Biochemist: What are the target and the starting antibody?

Structural biologist: The target is a DUF6894 domain-containing protein from Hyphomicrobiales, possibly just one domain of it: MPRYFFHARVDGDLIPDREGFELRDADQAWRAATAVAVDLVEGESAGVALSIVIVVDDGAGNIVLEMPVSEAIASLDCPPRSN

The binder starts as this antibody Fv: VH: EVQLVESGGGLVQPGGSLRLSCAASGFTDDQPSMHWVRQAPGKGLEWVASIFLDGDDEYYADSVKGRFTISADTSKNTAYLQMNSLRAEDTAVYYCARRDQDRAFIFMAGFGYWGQGTLVTVSS VL: DIQMTQSPSSLSASVGDRVTITCRASQSVDLFLAWYQQKPGKAPKLLIYSFRRLASGVPSRFSGSRSGTDFTLTISSLQPEDFATYYCQQIVTTSYTFGQGTKVEIK

Co-folded model of the target and the binder:
């Protein structure tokens, strides 16, 4: 299984994921990042979480996605788009 | 059914060597990292070493650099800690640990899985 | 290395008390702080990750908060099973530094 690395950008500083997570494909990586964003805003610390950007790479230097937590939460309320 | 089991602890003289093992089982994915944390009698927790399987990435506490070597055999899901030039201050219970996988992604991870610990006593 | 300083080093409290333990980082650790509970003779158990998120199965009387580099673990109503030593840990750097621990004694 491919391994994806989920870094956190907080106020411009990148906190690297050294461990990664085995996922089937980039679609699963997108779903995992969305789940992380939802989990981060759950509870009373939403203000801090909304300033975080989840940056996912494939371990080969390719950025697979960049997901601002605030945009991930907003997109959950919208109809899915065809790809 | 997730389990970490340490082994290889014992009594050893200063300057001696010992090799610890940490066998992992019951995990749903093949996580690349393993961590060693020790606790001297009556003292707090001290991180010792970590290995990340994405290519020979090994990290050590300053107190053990040059004396300890962490390694892993992914085919056996086992990590090792080779301890050389042992000193009295290395006396501790040695735990292996892995990142929590329940909701865990990288910046949310703490050590959610711990072994029972293995005692290393370094005494003349 | 980032130093994690806990206070107090020990405390005594009664069942039902509100207990507060603090952990100060020597530099920013952002959200990346964990709390552990360790009972005598046992391995540590993860209580809190991401400074405020409860690990699976952890009672809601436990909570975490942050102010800058100061982190707080609170037990809202101390129970007999909460007798333990508590550790904070930073997980921002690959040194994974722990605080020195806080022993909570009942009675």
């Amino acid at each position: 299984m491919p391994r994806y690395f989920f870094h956190a950008r907080v106020d411009g500083d990148l906190i690297p994921d050294r461990e990664g997570f085995e996922l089937r494909d980039a679609d699963q990586a997108w779903r995992a990042a969305t789940a992380v964003a939802v989990d981060l805003v759950e509870g009373e610390s939403a203000g801090v979480a909304l300033s975080i950007v989840i940056v996912v790479d494939d371990g080969a230097g390719n950025i697979v996605l960049e997901m601002p937590v605030s945009e991930a939460i907003a997109s959950l309320d919208c109809p899915p788009r065809s790809n | 059914e997730v389990q970490l089991v340490e082994s290889g602890g014992g009594l050893v003289q200063p300057g001696g060597s010992l090799r610890l093992s940490c066998a992992a089982s019951g995990f749903t994915d093949d996580q690349p990292s393993m961590h060693w944390v020790r606790q001297a009698p009556g003292k707090g927790l001290e991180w010792v070493a970590s290995i990340f399987l994405d290519g020979d990435d090994e990290y050590y506490a300053d107190s053990v650099k040059g004396r300890f070597t962490i390694s892993a055999d992914t085919s056996k899901n086992t990590a090792y800690l080779q301890m050389n030039s042992l000193r009295a201050e290395d006396t501790a219970v040695y735990y292996c640990a892995r990142r929590d996988q329940d909701r865990a992604f990288i910046f949310m991870a703490g050590f959610g899985y711990w072994g029972q610990g293995t005692l290393v006593t370094v005494s003349s | 290395d980032i130093q994690m300083t806990q206070s107090p080093s020990s405390l005594s409290a009664s069942v039902g008390d509100r207990v507060t333990i603090t952990c100060r980082a020597s530099q920013s650790v952002d959200l990346f702080l964990a709390w552990y509970q360790q009972k005598p003779g046992k391995a540590p158990k993860l209580l809190i990750y991401s400074f405020r998120r409860l690990a699976s199965g952890v009672p809601s009387r436990f909570s975490g908060s942050r102010s800058g580099t100061d982190f707080t673990l609170t037990i809202s109503s101390l129970q007999p099973e909460d007798f333990a030593t508590y550790y904070c840990q930073q997980i921002v750097t690959t040194s994974y530094t722990f605080g020195q621990g806080t022993k909570v004694e009942i009675k």

Numbering is sequential along each chain. Every structure and binding outcome here is a model's prediction, not a measurement.

Biochemist: Where does the antibody sit?

Structural biologist: Across a charged loop and a neighboring helix. At the loop, heavy-chain F52, D57 and Y59 meet target R18, while heavy-chain R99 pairs with target D17 and E19. On the helix, heavy-chain F105 and M108 rest against target V36, and heavy-chain R103 and light-chain R53 pair with target D39. Light-chain CDR-L1 covers target V10, I15, V48 and I52. This design is our first baseline.

Biochemist: What does heavy-chain Y59M do in CDR-H2?

Structural biologist: Computed binding stays about level. Tyrosine hydrogen-bonds to target R18, whereas methionine has no hydroxyl and finds no lasting partner. Two contacts elsewhere also disappear, yet none of these losses seems decisive.

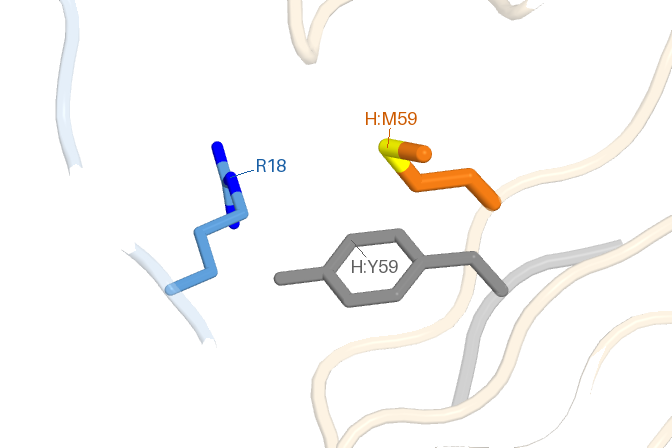
Heavy-chain Y59M beside target R18, with the old side chain gray, the new one orange and target residues blue. Here and below, any dashes link polar atoms that lie close in one sampled model; the description keeps to bonds found in a majority of the models.

Biochemist: How about heavy-chain P32W with light-chain F51V+R52S?

Structural biologist: The predicted effect is neutral. Light-chain S52 trades arginine's hydrogen bonds to target E42 and S45 for one to the target G43 backbone. The other two positions only graze the target to begin with. CDR-H3 picks up packing on target F6 and F21, without a net benefit.

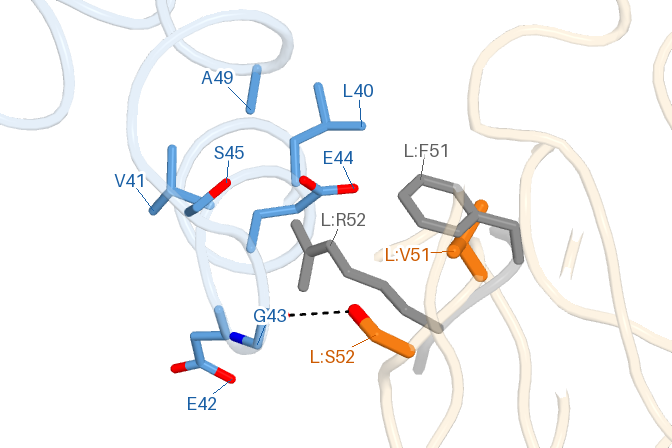
Light-chain F51V+R52S near target E42, G43, E44 and S45.

Biochemist: And heavy-chain F52Q+R99K with light-chain R52K?

Structural biologist: This mutant is expected to hurt, and its placement is uncertain. In the baseline, heavy-chain F52 lies against target R18 and E19, and heavy-chain R99 bridges target D17 and E19. Lysine keeps the charge but lacks arginine's broad hydrogen-bonding head, and glutamine lacks the ring. Any of the three substitutions could be responsible.

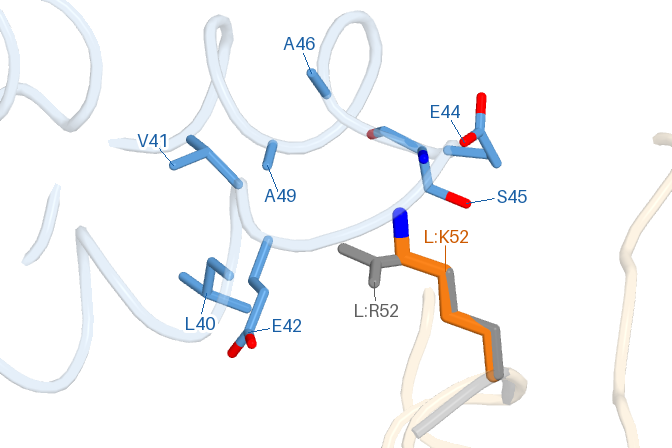
Light-chain R52K, overlaid on the baseline pose, near target E42, E44 and S45.

Biochemist: What happens with heavy-chain P32A and light-chain R53M?

Structural biologist: Little change is expected. Alanine, like proline, only brushes the target. Methionine gives up the light-chain arginine's salt bridges to target D39 and E42, so those appear dispensable, perhaps because water competes for exposed charges.

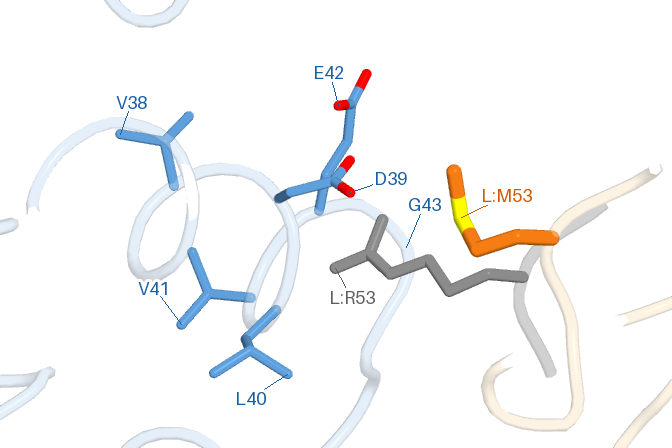
Light-chain R53M beside target D39 and E42.

Biochemist: What about heavy-chain F105I with light-chain F32L+R53W?

Structural biologist: Computed binding goes down, with no reliable structure to inspect. The substitutions remove two aromatic rings, from heavy-chain 105 against target V36 and light-chain 32 against target I15, plus the charge facing target D39. Poorer hydrophobic fit is plausible, but I can't separate the causes.

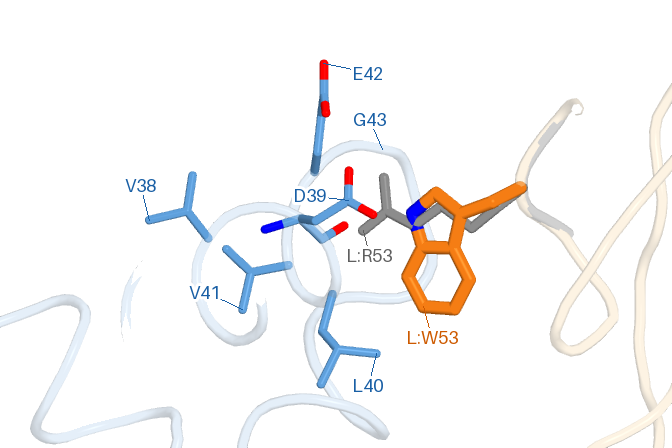
Light-chain R53W, overlaid on the baseline pose, near target D39 and E42.

Biochemist: How does heavy-chain D29V+Q31L with light-chain R53L fare?

Structural biologist: The predicted effect is negative, and the pose is doubtful. Three polar side chains turn hydrophobic near charged target residues. However, the CDR-H1 pair makes only glancing contact in the baseline, and light-chain 53 tolerates methionine, so the contacts don't readily explain it.

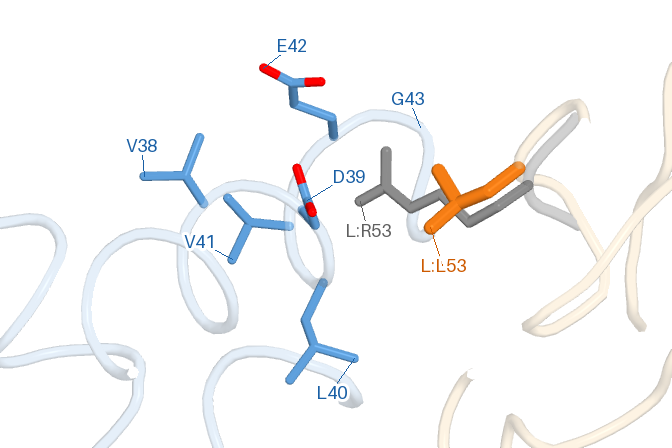
Light-chain R53L near target D39 and E42.

Biochemist: What does heavy-chain F105L do by itself?

Structural biologist: It is expected to hurt, and the model cannot place the antibody with confidence. In the baseline, this CDR-H3 phenylalanine packs against target V36. Leucine is also hydrophobic, so hydrophobicity alone apparently isn't enough in this setting.

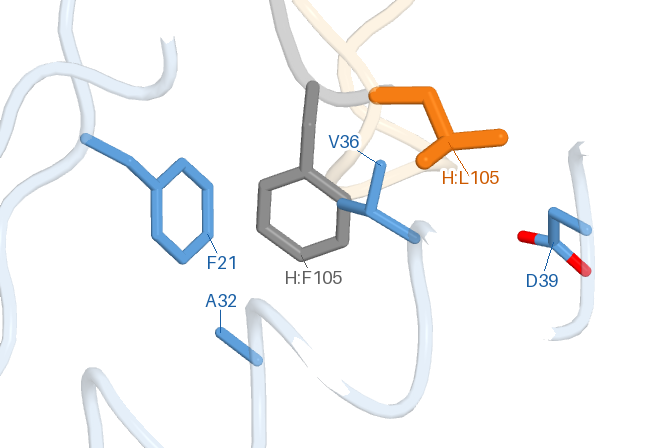
Heavy-chain F105L near target F21, A32, V36 and D39.

Biochemist: And heavy-chain G55Q, in CDR-H2?

Structural biologist: Computed binding goes up. Glycine has no side chain to offer, while glutamine reaches F5 on a target strand. Heavy-chain D54 also settles against target R3, and light-chain T94 against target R18. The added packing seems to outweigh losing heavy-chain R103 and M108 contacts with target D39. This mutant becomes the baseline.

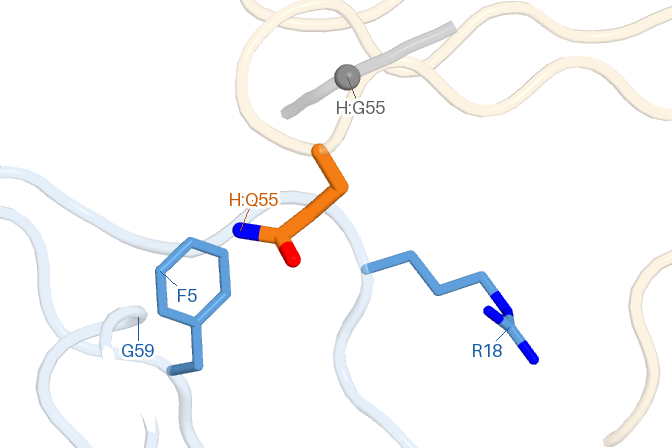
Heavy-chain G55Q near target F5 and R18, with the earlier binder overlaid on the new pose.

Biochemist: What comes of heavy-chain D30E?

Structural biologist: The predicted effect is negligible. This CDR-H1 aspartate sits near target E22, another negative charge. Glutamate is longer but leaves that pairing of like charges in place.

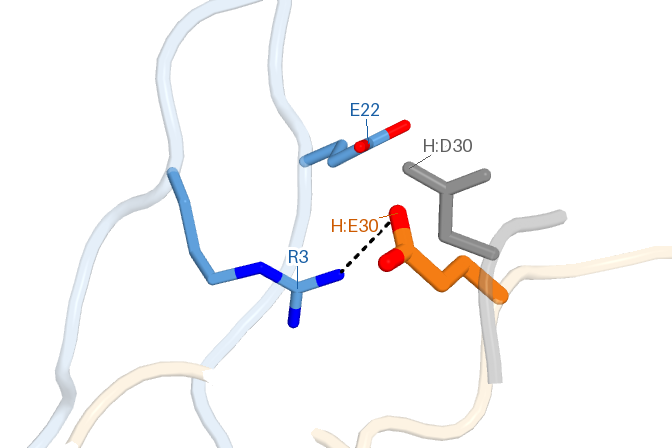
Heavy-chain D30E near target R3 and E22.

Biochemist: How about heavy-chain D30Y+P32E with light-chain F51Y?

Structural biologist: Together they are expected to hurt. Heavy-chain Y30 sheds the like charge and packs on target R3, and light-chain Y51 gains a hydrogen bond to target E44. But heavy-chain E32 puts an acid where proline lay against target E19. Despite a new backbone hydrogen bond there, repulsion may outweigh the gains, though that substitution isn't isolated.

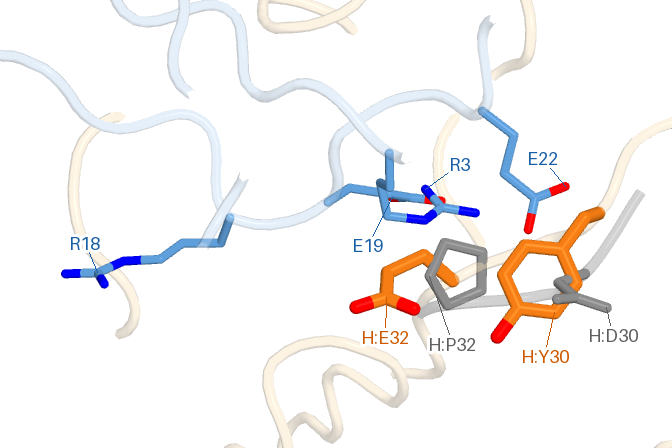
Heavy-chain D30Y+P32E near target R3, E19 and E22.

Biochemist: And heavy-chain D30N with light-chain R52Q+R53L?

Structural biologist: Computed binding holds roughly steady. Asparagine removes the negative charge near target E22. Light-chain Q52 rests on target E44 in place of a hydrogen bond to the target E42 backbone, and light-chain L53 forfeits both salt bridges. Either these interactions matter little or the changes offset each other.

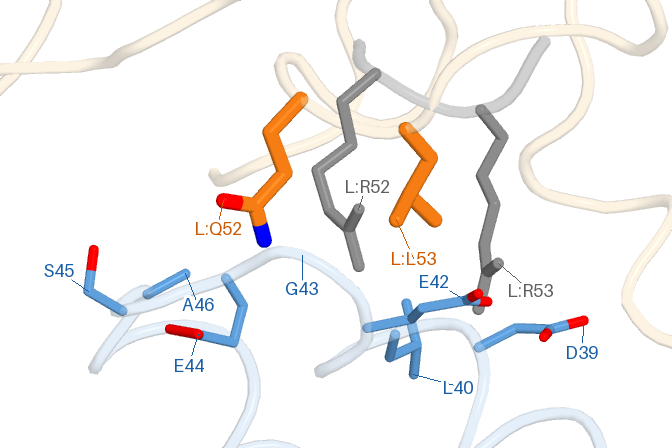
Light-chain R52Q+R53L near target D39, E42 and E44.

Biochemist: What does heavy-chain P32D+F52D do?

Structural biologist: The predicted effect is strongly negative, and no dependable pose emerges. In the baseline, the proline packs against target R3 and E19, and the phenylalanine against target R18. Aspartates could pair with those arginines in principle, but they remove nonpolar surface and add charge near target E19, which probably costs more.

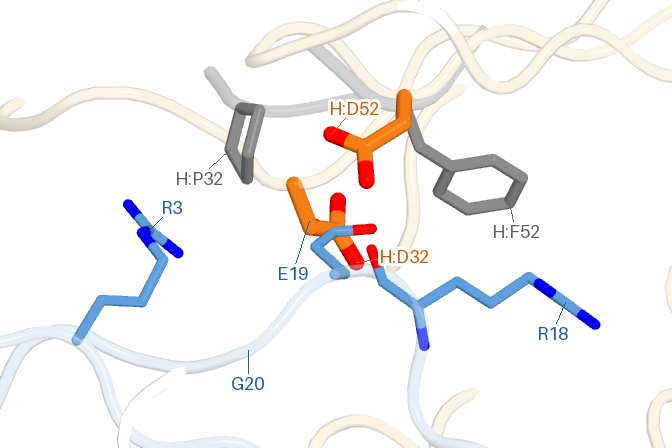
Heavy-chain P32D+F52D, overlaid on the baseline pose, near target R3, R18 and E19.

Biochemist: What about heavy-chain Y59D+F105W with light-chain R53I?

Structural biologist: It is expected to make little difference. Heavy-chain D59 replaces tyrosine's hydrogen bond and packing on target R18 with a salt bridge, and tryptophan rests more fully on target V36 and D39. Isoleucine loses the bridges to target D39 and E42, while light-chain R52 gains one to target E44. These trades may cancel.

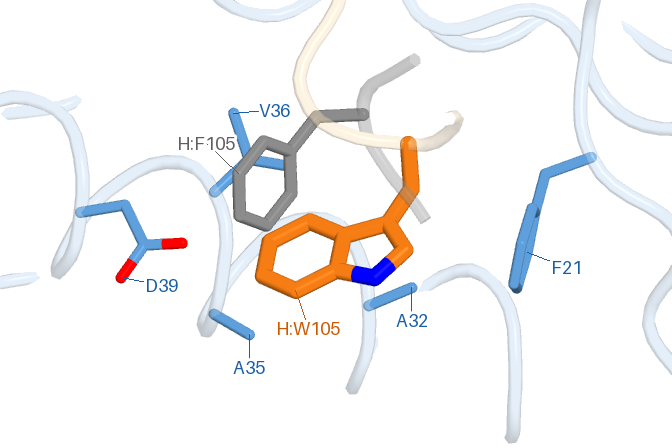
Heavy-chain F105W near target A35, V36 and D39.

Biochemist: And heavy-chain S33A+D54V?

Structural biologist: This pair is expected to help. Alanine packs against target E19 where serine made a hydrogen bond, and heavy-chain H35 now supplies one instead. Valine loses aspartate's contact with target R3 but stays on target F5, whose ring should suit a nonpolar neighbor better. Neither substitution can take sole credit, and both enter the baseline.

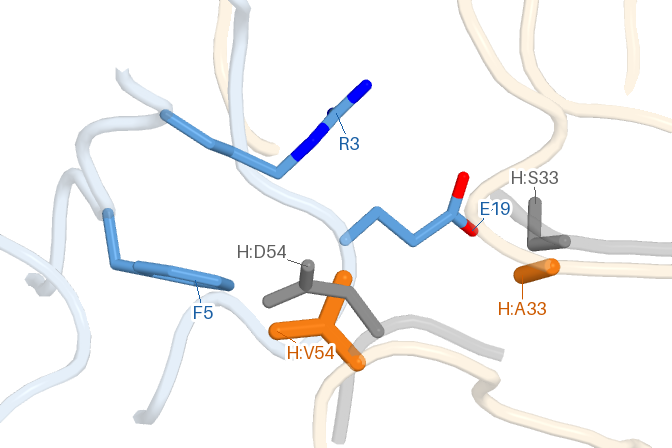
Heavy-chain S33A+D54V near target R3, F5 and E19.

Biochemist: What does heavy-chain I106R do in CDR-H3?

Structural biologist: Computed binding is essentially unchanged. Neither isoleucine nor arginine holds a steady contact in this setting, so the new charge has no partner. Neighboring heavy-chain F105 gains packing on target F6, to no evident advantage.

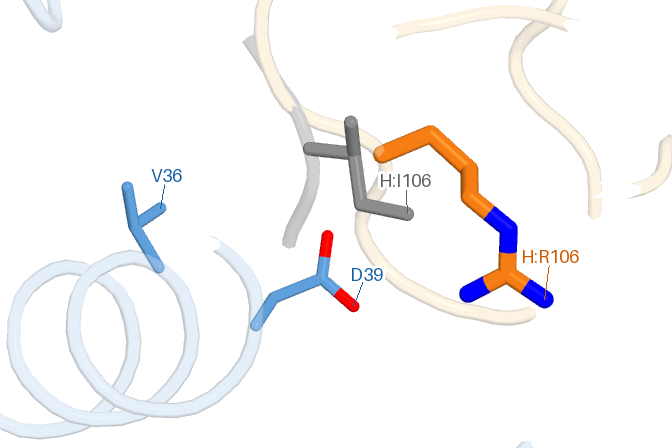
Heavy-chain I106R with target V36 and D39.

Biochemist: And heavy-chain F105P?

Structural biologist: The predicted effect is about nil. In this baseline, phenylalanine only skims target A35, V36 and D39, and proline packs on target F21 instead. So the ring isn't always required. The contacts don't settle why leucine fares worse, and that mutant comes from a different baseline.

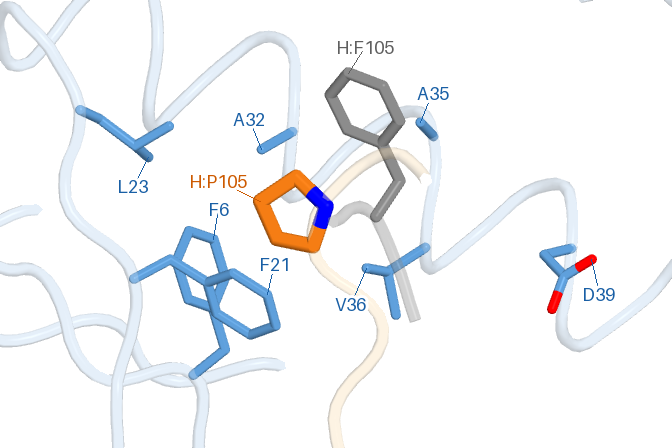
Heavy-chain F105P near target F21, A35, V36 and D39.

Biochemist: How does heavy-chain F107L fare?

Structural biologist: It is expected neither to help nor to hurt. Phenylalanine packs against target F6, A8 and V36, while leucine keeps no consistent contact. The structures don't explain why that loss costs so little.

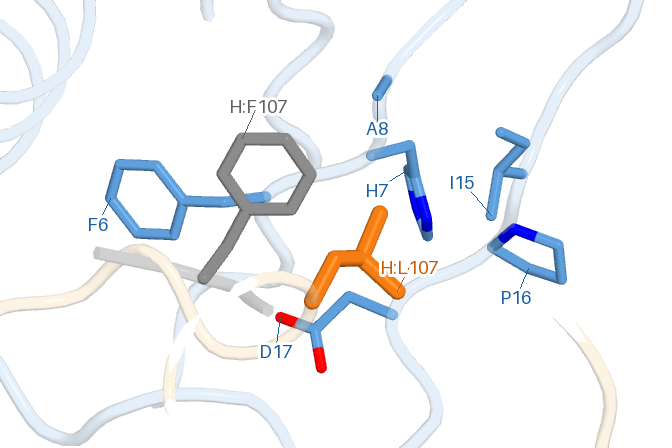
Heavy-chain F107L near target F6, A8 and I15, with the earlier binder overlaid on the new pose.

Biochemist: What about heavy-chain I106R+F107I with light-chain D30F?

Structural biologist: Computed binding goes up sharply. Heavy-chain R106 now forms a salt bridge with target E19, hydrogen-bonds to the target G20 backbone and packs on target F21. Heavy-chain I107 lies against target H7, A8, I15 and D17. Light-chain F30 covers target V10, I15 and V48, a hydrophobic patch where aspartate reached only the first. Elsewhere, heavy-chain R103 regains its bridge to target D39, and heavy-chain H35 lets go of target E19.

Since I106R alone is neutral, the arginine seems to need its companions, perhaps to reposition CDR-H3. The individual shares are unknown, and all three carry forward.

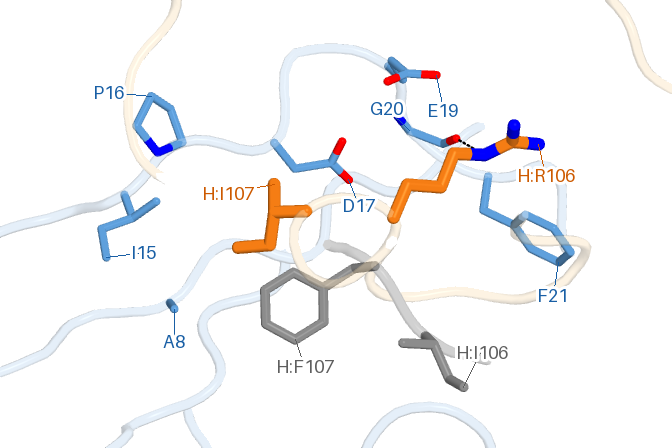
Heavy-chain I106R+F107I near target A8, I15, E19 and F21, with the earlier binder overlaid on the new pose.

Biochemist: Which design comes out best overall?

Structural biologist: That mutant, carrying heavy-chain S33A+D54V+G55Q+I106R+F107I and light-chain D30F. Its interface is confidently modelled, and its predicted binding is far better than the start's.

Its sequence is: VH: EVQLVESGGGLVQPGGSLRLSCAASGFTDDQPAMHWVRQAPGKGLEWVASIFLVQDDEYYADSVKGRFTISADTSKNTAYLQMNSLRAEDTAVYYCARRDQDRAFRIMAGFGYWGQGTLVTVSS VL: DIQMTQSPSSLSASVGDRVTITCRASQSVFLFLAWYQQKPGKAPKLLIYSFRRLASGVPSRFSGSRSGTDFTLTISSLQPEDFATYYCQQIVTTSYTFGQGTKVEIK

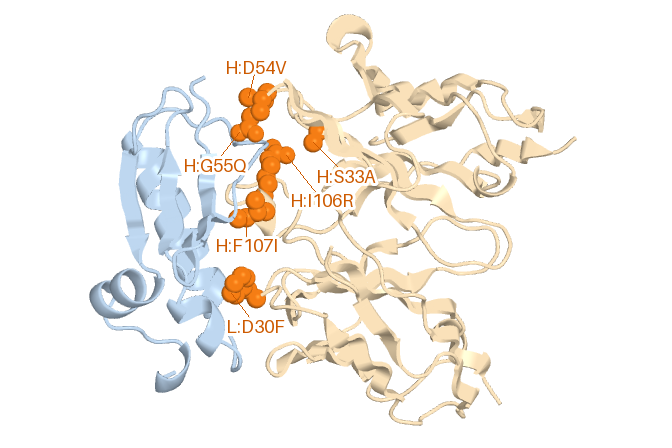
The whole final complex, with the target pale blue, the binder pale orange and side chains that differ from the start as orange spheres.

Biochemist: So what does this target want from a binder?

Structural biologist: The predictions favor broad hydrophobic coverage with a few well-placed charges. Light-chain F30, L31 and F32 cover the patch around target V10, I15 and V48. Heavy-chain F105, I107 and M108 extend that cover over target F6, A8, V36 and L40.

At the charged loop, they favor arginines at heavy-chain 99 and 106 for target E19, flanked by small nonpolar residues at heavy-chain 32 and 33, with an aromatic ring at heavy-chain 52 against target R18. Toward target F5, they favor valine at heavy-chain 54, and glutamine over glycine at heavy-chain 55, though that glutamine ends up against target R18. Heavy-chain Y59 and light-chain R52 and R53 make plausible polar contacts but appear replaceable.

The predictions argue against leucine at heavy-chain 105, at least in the starting design. They also discourage acids at heavy-chain 32 and replacing the heavy-chain F52 ring with a polar side chain, though both cautions rest on mutants with several substitutions.